# Side-chain swaps in a nanobody against a SnoaL-like protein

The target was a SnoaL-like domain-containing protein from Pseudomonadota.

Target sequence: MRGLCYEKLFDNIDRKRMEDFLSFLTEDIKLSIANNPAASGKEEVRTIVGAFWQTINGLKHHIHHVIESDDYVVFESLVTYTRLDQKEVSVPCATIIKLRHELISEWRIYVDASPVFSAA

Starting nanobody, numbered sequentially along the chain: QVQLQESGGGLVQPGGSLRLSCIASGRTDDIFLLGWFRQVPGKERTFVSGIEDEYSTTYYVNSVKGRFTISRDRAKNTVYLQMNSLKPEDTAVYYCAAFDADVFFFYWGQGTQVTVSS

This is the structural model for those sequences.
Amino acid sequence: MRGLCYEKLFDNIDRKRMEDFLSFLTEDIKLSIANNPAASGKEEVRTIVGAFWQTINGLKHHIHHVIESDDYVVFESLVTYTRLDQKEVSVPCATIIKLRHELISEWRIYVDASPVFSAA
Amino acid sequence: QVQLQESGGGLVQPGGSLRLSCIASGRTDDIFLLGWFRQVPGKERTFVSGIEDEYSTTYYVNSVKGRFTISRDRAKNTVYLQMNSLKPEDTAVYYCAAFDADVFFFYWGQGTQVTVSS
């Protein structure tokens, strides 16, 4: 039920449902954003993702393409953020996940999010 | 690179007050939000309060509104958390945190223990 899984995954993220989001991950998950050091394990992911969610008033993933190869899935998306000042900003995002037994063991995010946090 | 150093934790009776300080040093130009998280052993680290850099807008988790006040001294690169009317449920390790929005990265201090007990 792969298509439904991905819809649930992003729906849980967009609704900031931390425990449901974490349930998609392996215990040894590695999550990184661009060049930053990876968060390792569910506790570090919870801390970093939860902290990030406090810097925005909302987010919504609009998945345009899903590309699957072996145990990797790539999502080409547009993510609409609601900023703390309530303005909406949309930015392109590429998300790469690696699966192991239908759980996510790697999650790499590539995005230029500077418009989300700029003053203008 | 940003380094954060906390101070001001301690033992206090219920209803008492403490002031936490956090000095930020290094590459601080890109910090969007500077503030405080707290963690009880065996539980997740949770947001307490933050102050936005450009407009100095303050944010508080509901459980501390009206009791805690975040402020900063830009000249000293220091953020303060004034904690009043402390309750036993405020007992935690308090971490200073800096969010660099350009790289989507959090820098953390070493943590300072706050214990509210009679």

All structures and outcomes here came from a structure prediction model, and real binding may differ.

## 1. F106L

Swapping F106L in the nanobody's CDR3 left predicted affinity essentially unchanged. The model could not place the starting nanobody on the target with any confidence, and the mutant was just as uncertain, so there were no reliable contacts to compare. Trading an aromatic ring for a smaller aliphatic group did not settle the complex, and the starting sequence remained the working design.

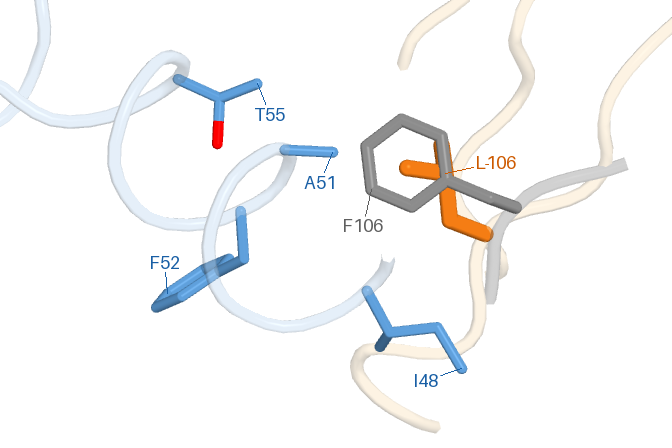
The F106L swap near target I48, A51, F52 and T55, with the old side chain in gray, the new one in orange and target residues in blue. In every panel, a dashed line is a polar contact in that particular model; the text goes by what most predictions agree on, which may be fewer bonds.

## 2. E52Y/V103Q

The double mutant E52Y/V103Q, with one swap in CDR2 and one in CDR3, was predicted to improve binding. A defined complex now emerged. The nanobody's Y52 lay against target L84 and F117 and hydrogen-bonded to the backbone of target T55, while its Q103 made a main-chain hydrogen bond to target N36.

An aromatic ring plausibly suited those nonpolar neighbours better than a glutamate, whose charge is costly to bury. The bond from Q103 did not use the glutamine side chain, so that swap's role was harder to read. Neither was tested alone and neither could take the credit. Both went into the working design.

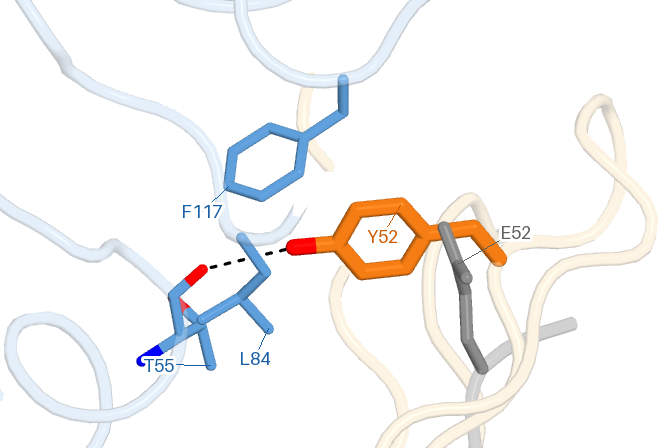
The E52Y swap, shown with target T55, L84 and F117.

## 3. Y55Q

Predicted affinity hardly moved with Y55Q in CDR2. The tyrosine had rested against A119, near the target's C-terminus, and the glutamine only grazed that residue. The nanobody's neighbouring E54 picked up contact with A119, while its F104 lost a main-chain hydrogen bond to target N36. The ring's contact with the end of the target chain seemed to be worth little, and the working design kept Y55.

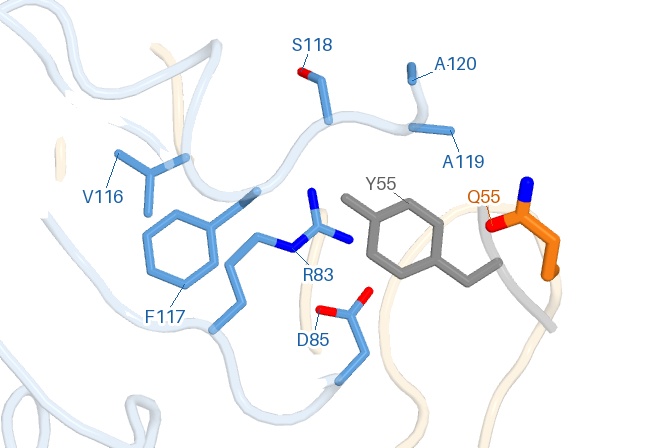
The Y55Q swap beside target R83, D85 and V116 through A120.

## 4. D102R

Reversing a CDR3 charge with D102R increased predicted affinity. The nanobody's aspartate had sat close to target D112, placing two negative charges together. The arginine only brushed target V111, D112 and S114, and formed no salt bridge. Next door, however, the nanobody's A101 gained a backbone-to-backbone hydrogen bond with target A113 and came to rest against target S114.

Relief of the repulsion may have helped the loop settle against this stretch of the target, although the swap also lengthened the side chain and did not separate the two effects. R102 was carried forward.

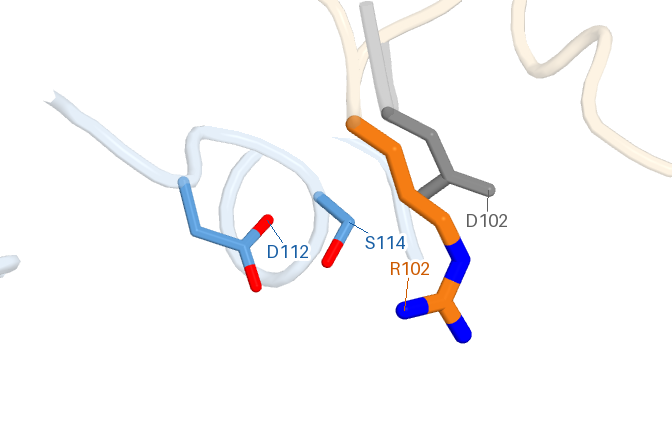
The D102R swap next to target D112 and S114.

## 5. Y52F

Removing a CDR2 hydroxyl with Y52F made no appreciable difference to predicted binding. The phenylalanine kept the ring contacts with target L84 and F117 but could not hydrogen-bond to the backbone of target T55. Elsewhere, the nanobody's F47, Y55 and Y59 lost contact with target L84, A119 and D85, respectively.

The hydroxyl therefore looked dispensable, and whatever this position contributed probably came from the ring. The working design retained the tyrosine.

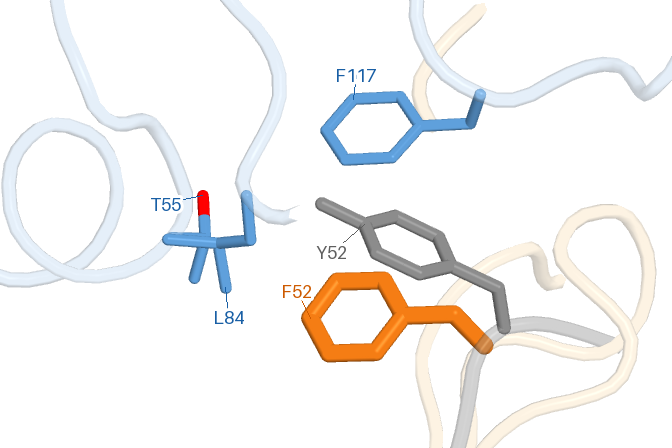
The Y52F swap among target T55, L84 and F117.

## 6. F99A

F99A, in CDR3, was predicted to impair binding. The nanobody's F99 had touched both F52 and F117 of the target, forming an aromatic cluster across the interface, and alanine made no lasting contact with either. The nanobody also lost the backbone bond from A101 to target A113, along with the contacts of F32 with target S114 and F47 with target L84.

New contacts from its Q103 to target N36 and its W108 to target T47 did not compensate. The large ring probably both filled a hydrophobic space and held the surrounding loop in position. F99 stayed.

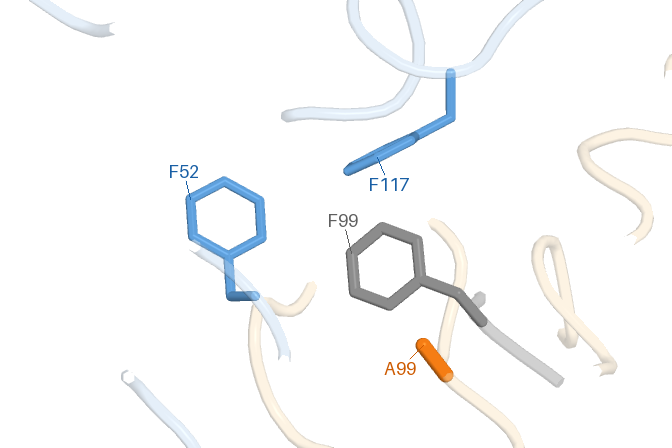
The F99A swap facing target F52 and F117.

## 7. L33N

Predicted affinity decreased when CDR1 took the swap L33N. Leucine had leaned on target T55, whereas asparagine lay against target F117 instead. The nanobody's adjacent F32 came away from target S114 and F117, and its Y52 from target L84.

Asparagine is not much smaller than leucine, but its amide needs hydrogen-bond partners, and none appeared on the target. A polar group was probably a poor match for this largely nonpolar spot. The swap was dropped.

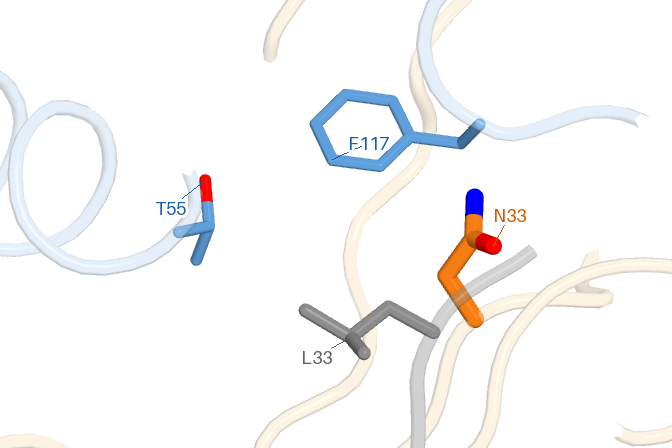
The L33N swap, with target T55 and F117.

## 8. Y55M

The CDR2 mutant Y55M was predicted to bind about as well as the working design. Methionine gave up the tyrosine's contact with target A119 and found no stable partner of its own. As with glutamine, losing the ring cost nothing noticeable, which suggested that this position was peripheral to the interface. The working design was unchanged.

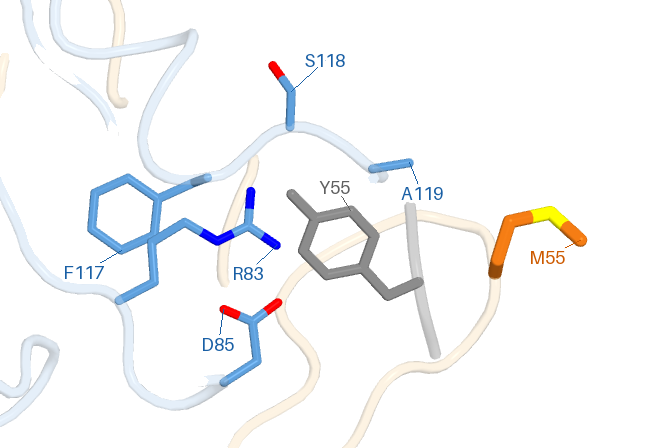
The Y55M swap near target R83, D85, F117, S118 and A119.

## 9. R102N

Replacing the CDR3 arginine through R102N lowered predicted affinity. Both side chains made only glancing contact with target V111, D112 and S114, and the sole loss was the distant contact between the nanobody's Y55 and target A119, which had already looked expendable.

The contacts did not explain this result. It did suggest that simply avoiding a negative charge beside target D112 was not enough, and that arginine's length or positive charge added something. R102 was retained.

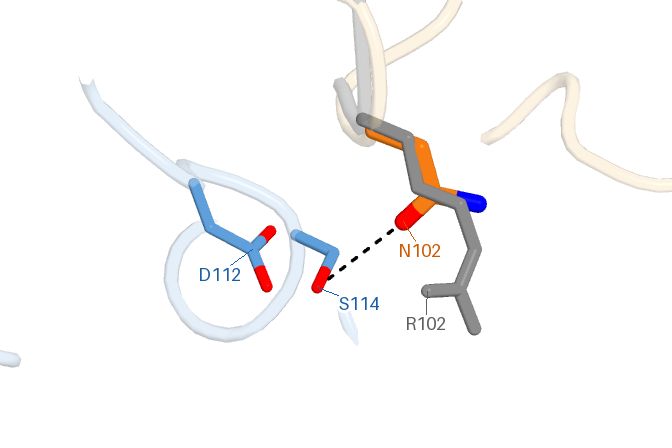
The R102N swap alongside target D112 and S114.

## 10. Y59F/R102L

Together, Y59F in CDR2 and R102L in CDR3 had a roughly neutral effect on predicted binding. The nanobody's F59 still lay against target L84 and D85, but without the tyrosine's hydrogen bond to the D85 backbone. Its L102 made firmer contact with target S114 than arginine had, while its A101 lost touch with target F117.

A positive charge at nanobody position 102 was apparently not essential, at least in this pairing. Leucine and arginine both offer more aliphatic surface than asparagine, which could account for the pattern, although opposing effects of the two swaps could not be excluded. Neither was kept.

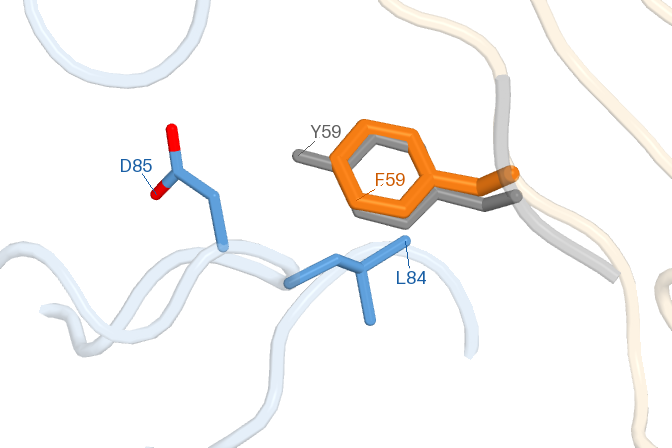
The Y59F swap against target L84 and D85.

## 11. Y55I

With Y55I in CDR2, predicted affinity again held steady. Isoleucine preserved the contact with target A119, while the nanobody's Y52 slipped off target L84. Aromatic, polar, flexible and branched side chains had now all performed alike at nanobody position 55, whether or not they reached A119. The tyrosine remained in the working design.

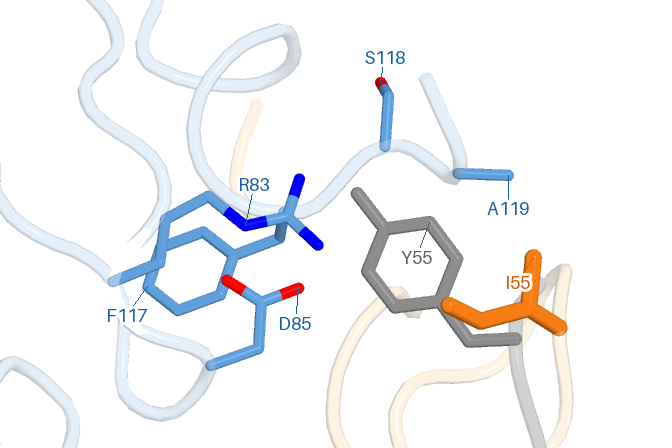
The Y55I swap, shown with target R83, D85, F117, S118 and A119.

## 12. F32S

The CDR1 swap F32S was predicted to improve binding. Phenylalanine had contacted target S114 and F117, and serine kept only the F117 contact. The nanobody's Y52 also parted from target L84.

Since contacts were only lost, they offered no direct explanation. One possibility was that the bulky ring had crowded the target's short helix around S114 and F117, and that a small side chain allowed an easier fit. S32 joined the working design.

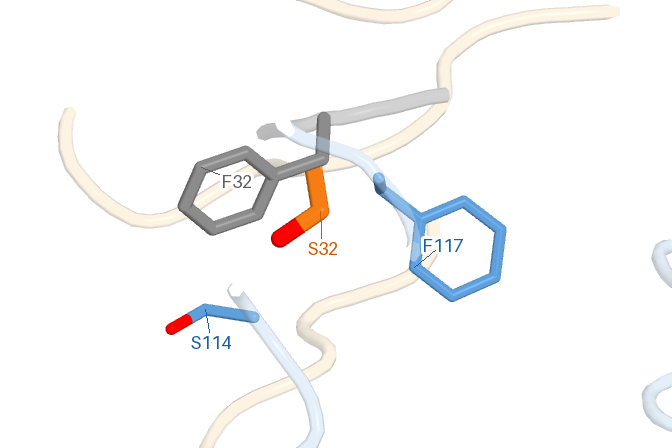
The F32S swap beside target S114 and F117.

## 13. R102G/F104I

Predicted affinity fell for the CDR3 double mutant R102G/F104I. The nanobody's G102 merely skimmed the target from V111 to S114. Its F104 had been nestled against target I33, I48 and F52; isoleucine kept I33 and F52, lost I48, and reached V111 and A113. The nanobody's Y52 regained target L84.

Glycine removed a long side chain and probably loosened the loop, while isoleucine may have filled the hydrophobic site less well than a flat ring. Either could have caused the decline, and both were discarded.

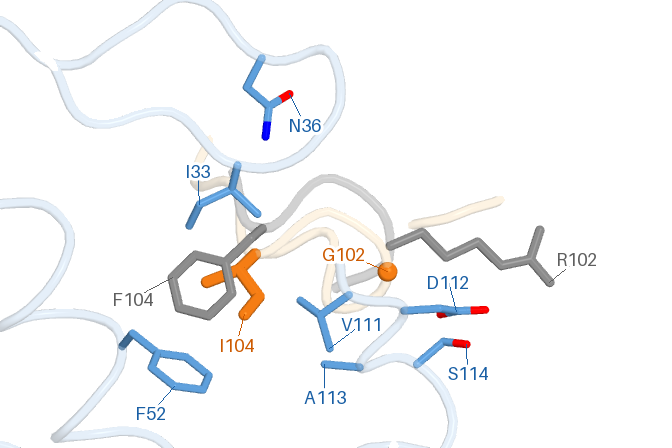
The F104I and R102G swaps, with target I33, N36, F52 and V111 through S114.

## 14. L33H

L33H in CDR1 was predicted to impair binding severely. In the current working design, the leucine touched both T55 and F117 of the target. Histidine lost T55 and scarcely reached F117, and the nanobody's S32 lost F117 as well.

Both polar replacements at this position had now fared badly, pointing to a need for a nonpolar side chain. The rigid imidazole may also have been the wrong shape for the space, though the two mutants were made in different backgrounds. L33 stayed.

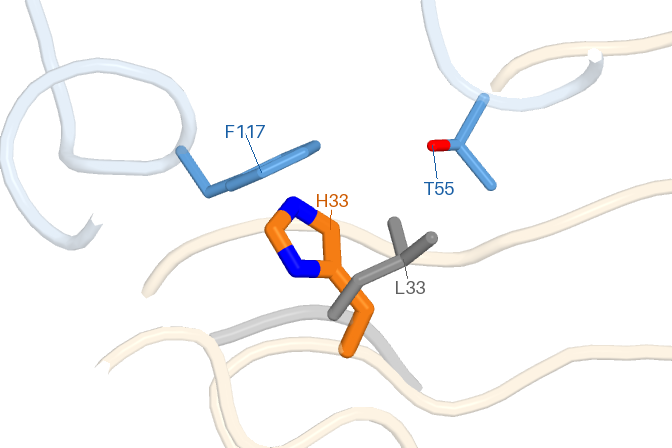
The L33H swap near target T55 and F117.

## 15. A101G

Removing a single CDR3 methyl group with A101G produced a large increase in predicted affinity. Alanine had touched target A113, S114 and F117. Glycine gave up those contacts but preserved the backbone-to-backbone hydrogen bond with A113.

The gains appeared elsewhere. In CDR2, the nanobody's D53 formed a salt bridge with target R83 and a main-chain hydrogen bond with the backbone of target F117. Its framework residue F47 met target T55, while its Y55 left target A119. The methyl may have acted as a wedge that kept the surfaces slightly apart, or glycine may have permitted a more favorable loop conformation. G101 was carried forward.

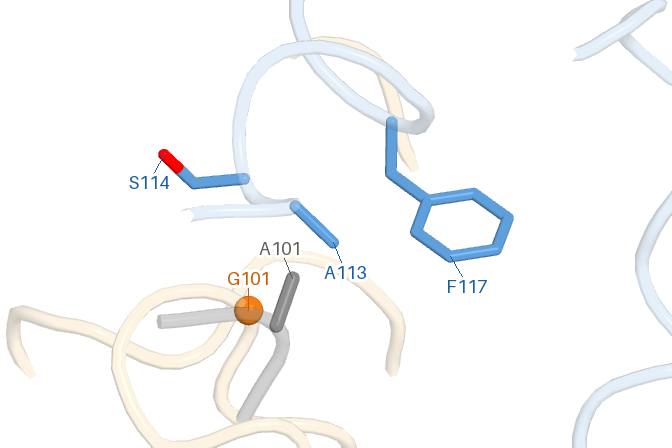
The A101G swap against target A113, S114 and F117.

## 16. E54L

Predicted affinity dropped sharply with E54L in CDR2. The glutamate had lain against target S118 and hydrogen-bonded both to that residue and to the backbone of target A119. Leucine could make neither bond and had no persistent target contact. The nanobody's D53 also lost its salt bridge with target R83 and its bond to the S118 backbone, and its R102 drew away from target D112.

Renewed contacts from the nanobody's Y52 to target L84 and its Y55 to target A119 were little recompense. D53 and E54 seemed to work as one polar unit holding the target's C-terminal tail, so E54 was retained.

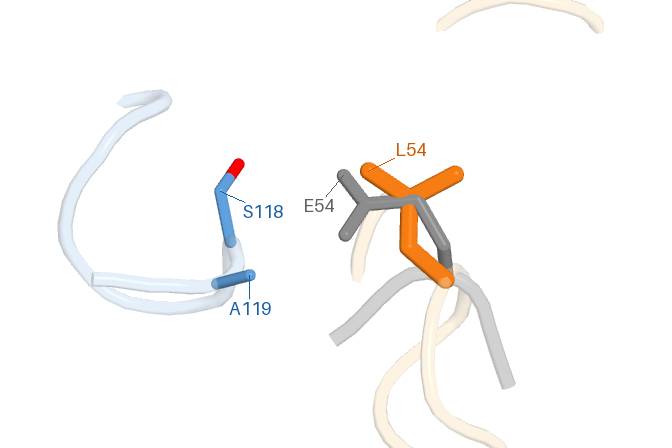
The E54L swap next to target S118 and A119.

## 17. Y59D/F106S

Combining Y59D in CDR2 with F106S in CDR3 was predicted to impair binding greatly. In the working design, Y59 rested on target L84, and F106 on target A51 and F52. For the mutant, the model could no longer settle on a reliable complex.

Both swaps removed aromatic rings from hydrophobic contacts, and the new aspartate may also have been repelled by target D85. Their shares of the damage could not be separated, and neither was adopted.

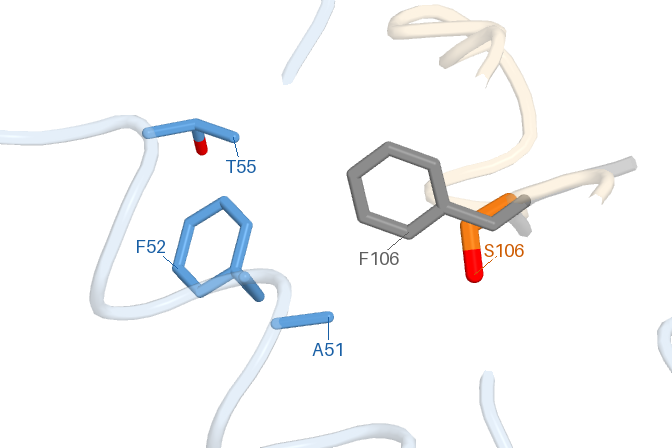
The F106S swap, shown with target A51, F52 and T55.

## The best design

The best design was the one reached with mutant 15. It carried F32S/E52Y/A101G/D102R/V103Q, had a confidently modelled interface, and was predicted to bind far better than the starting nanobody.

Final sequence: QVQLQESGGGLVQPGGSLRLSCIASGRTDDISLLGWFRQVPGKERTFVSGIYDEYSTTYYVNSVKGRFTISRDRAKNTVYLQMNSLKPEDTAVYYCAAFDGRQFFFYWGQGTQVTVSS

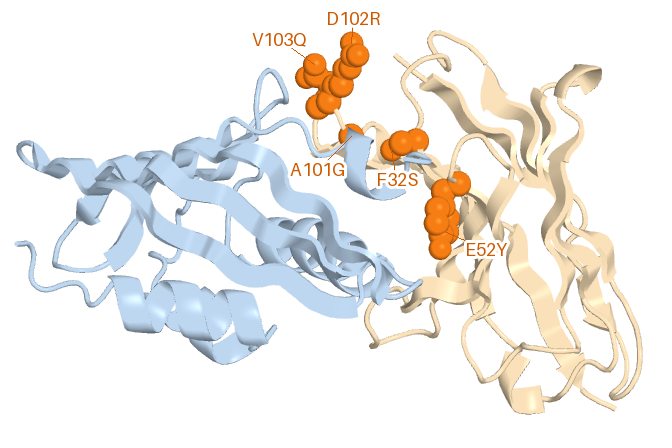
The whole final complex, with the target in pale blue, the nanobody in pale orange and the side chains that differ from the start as orange spheres.

## What this target wants from a binder

The predictions favored a hydrophobic core built around target F52 and F117. The nanobody's F99 spanned both, its F104 and F106 gathered around F52, and its L33 and Y52 covered F117. The clearest preferences were for a large ring at nanobody position 99 and a nonpolar residue at 33, while tyrosine and phenylalanine served equally at 52. Support for the rings at 59, 104 and 106 was less direct, since the setbacks there came from double mutants. The nanobody's framework extended the interface, with F37 and W108 against target A51 and F47 against target Q54 and T55.

Around that core, the model favored small side chains at nanobody positions 32 and 101, with the G101 backbone bonded to target A113. It also favored the acidic pair D53 and E54, engaging target R83 and the tail from F117 to A119. Arginine suited nanobody position 102, with leucine a possible alternative, and position 55 tolerated every replacement tried.

On these predictions, a binder should avoid aspartate or asparagine beside target D112, extra bulk against target S114, polar side chains at its own position 33, and a hydrophobic replacement for the glutamate that holds the target's tail.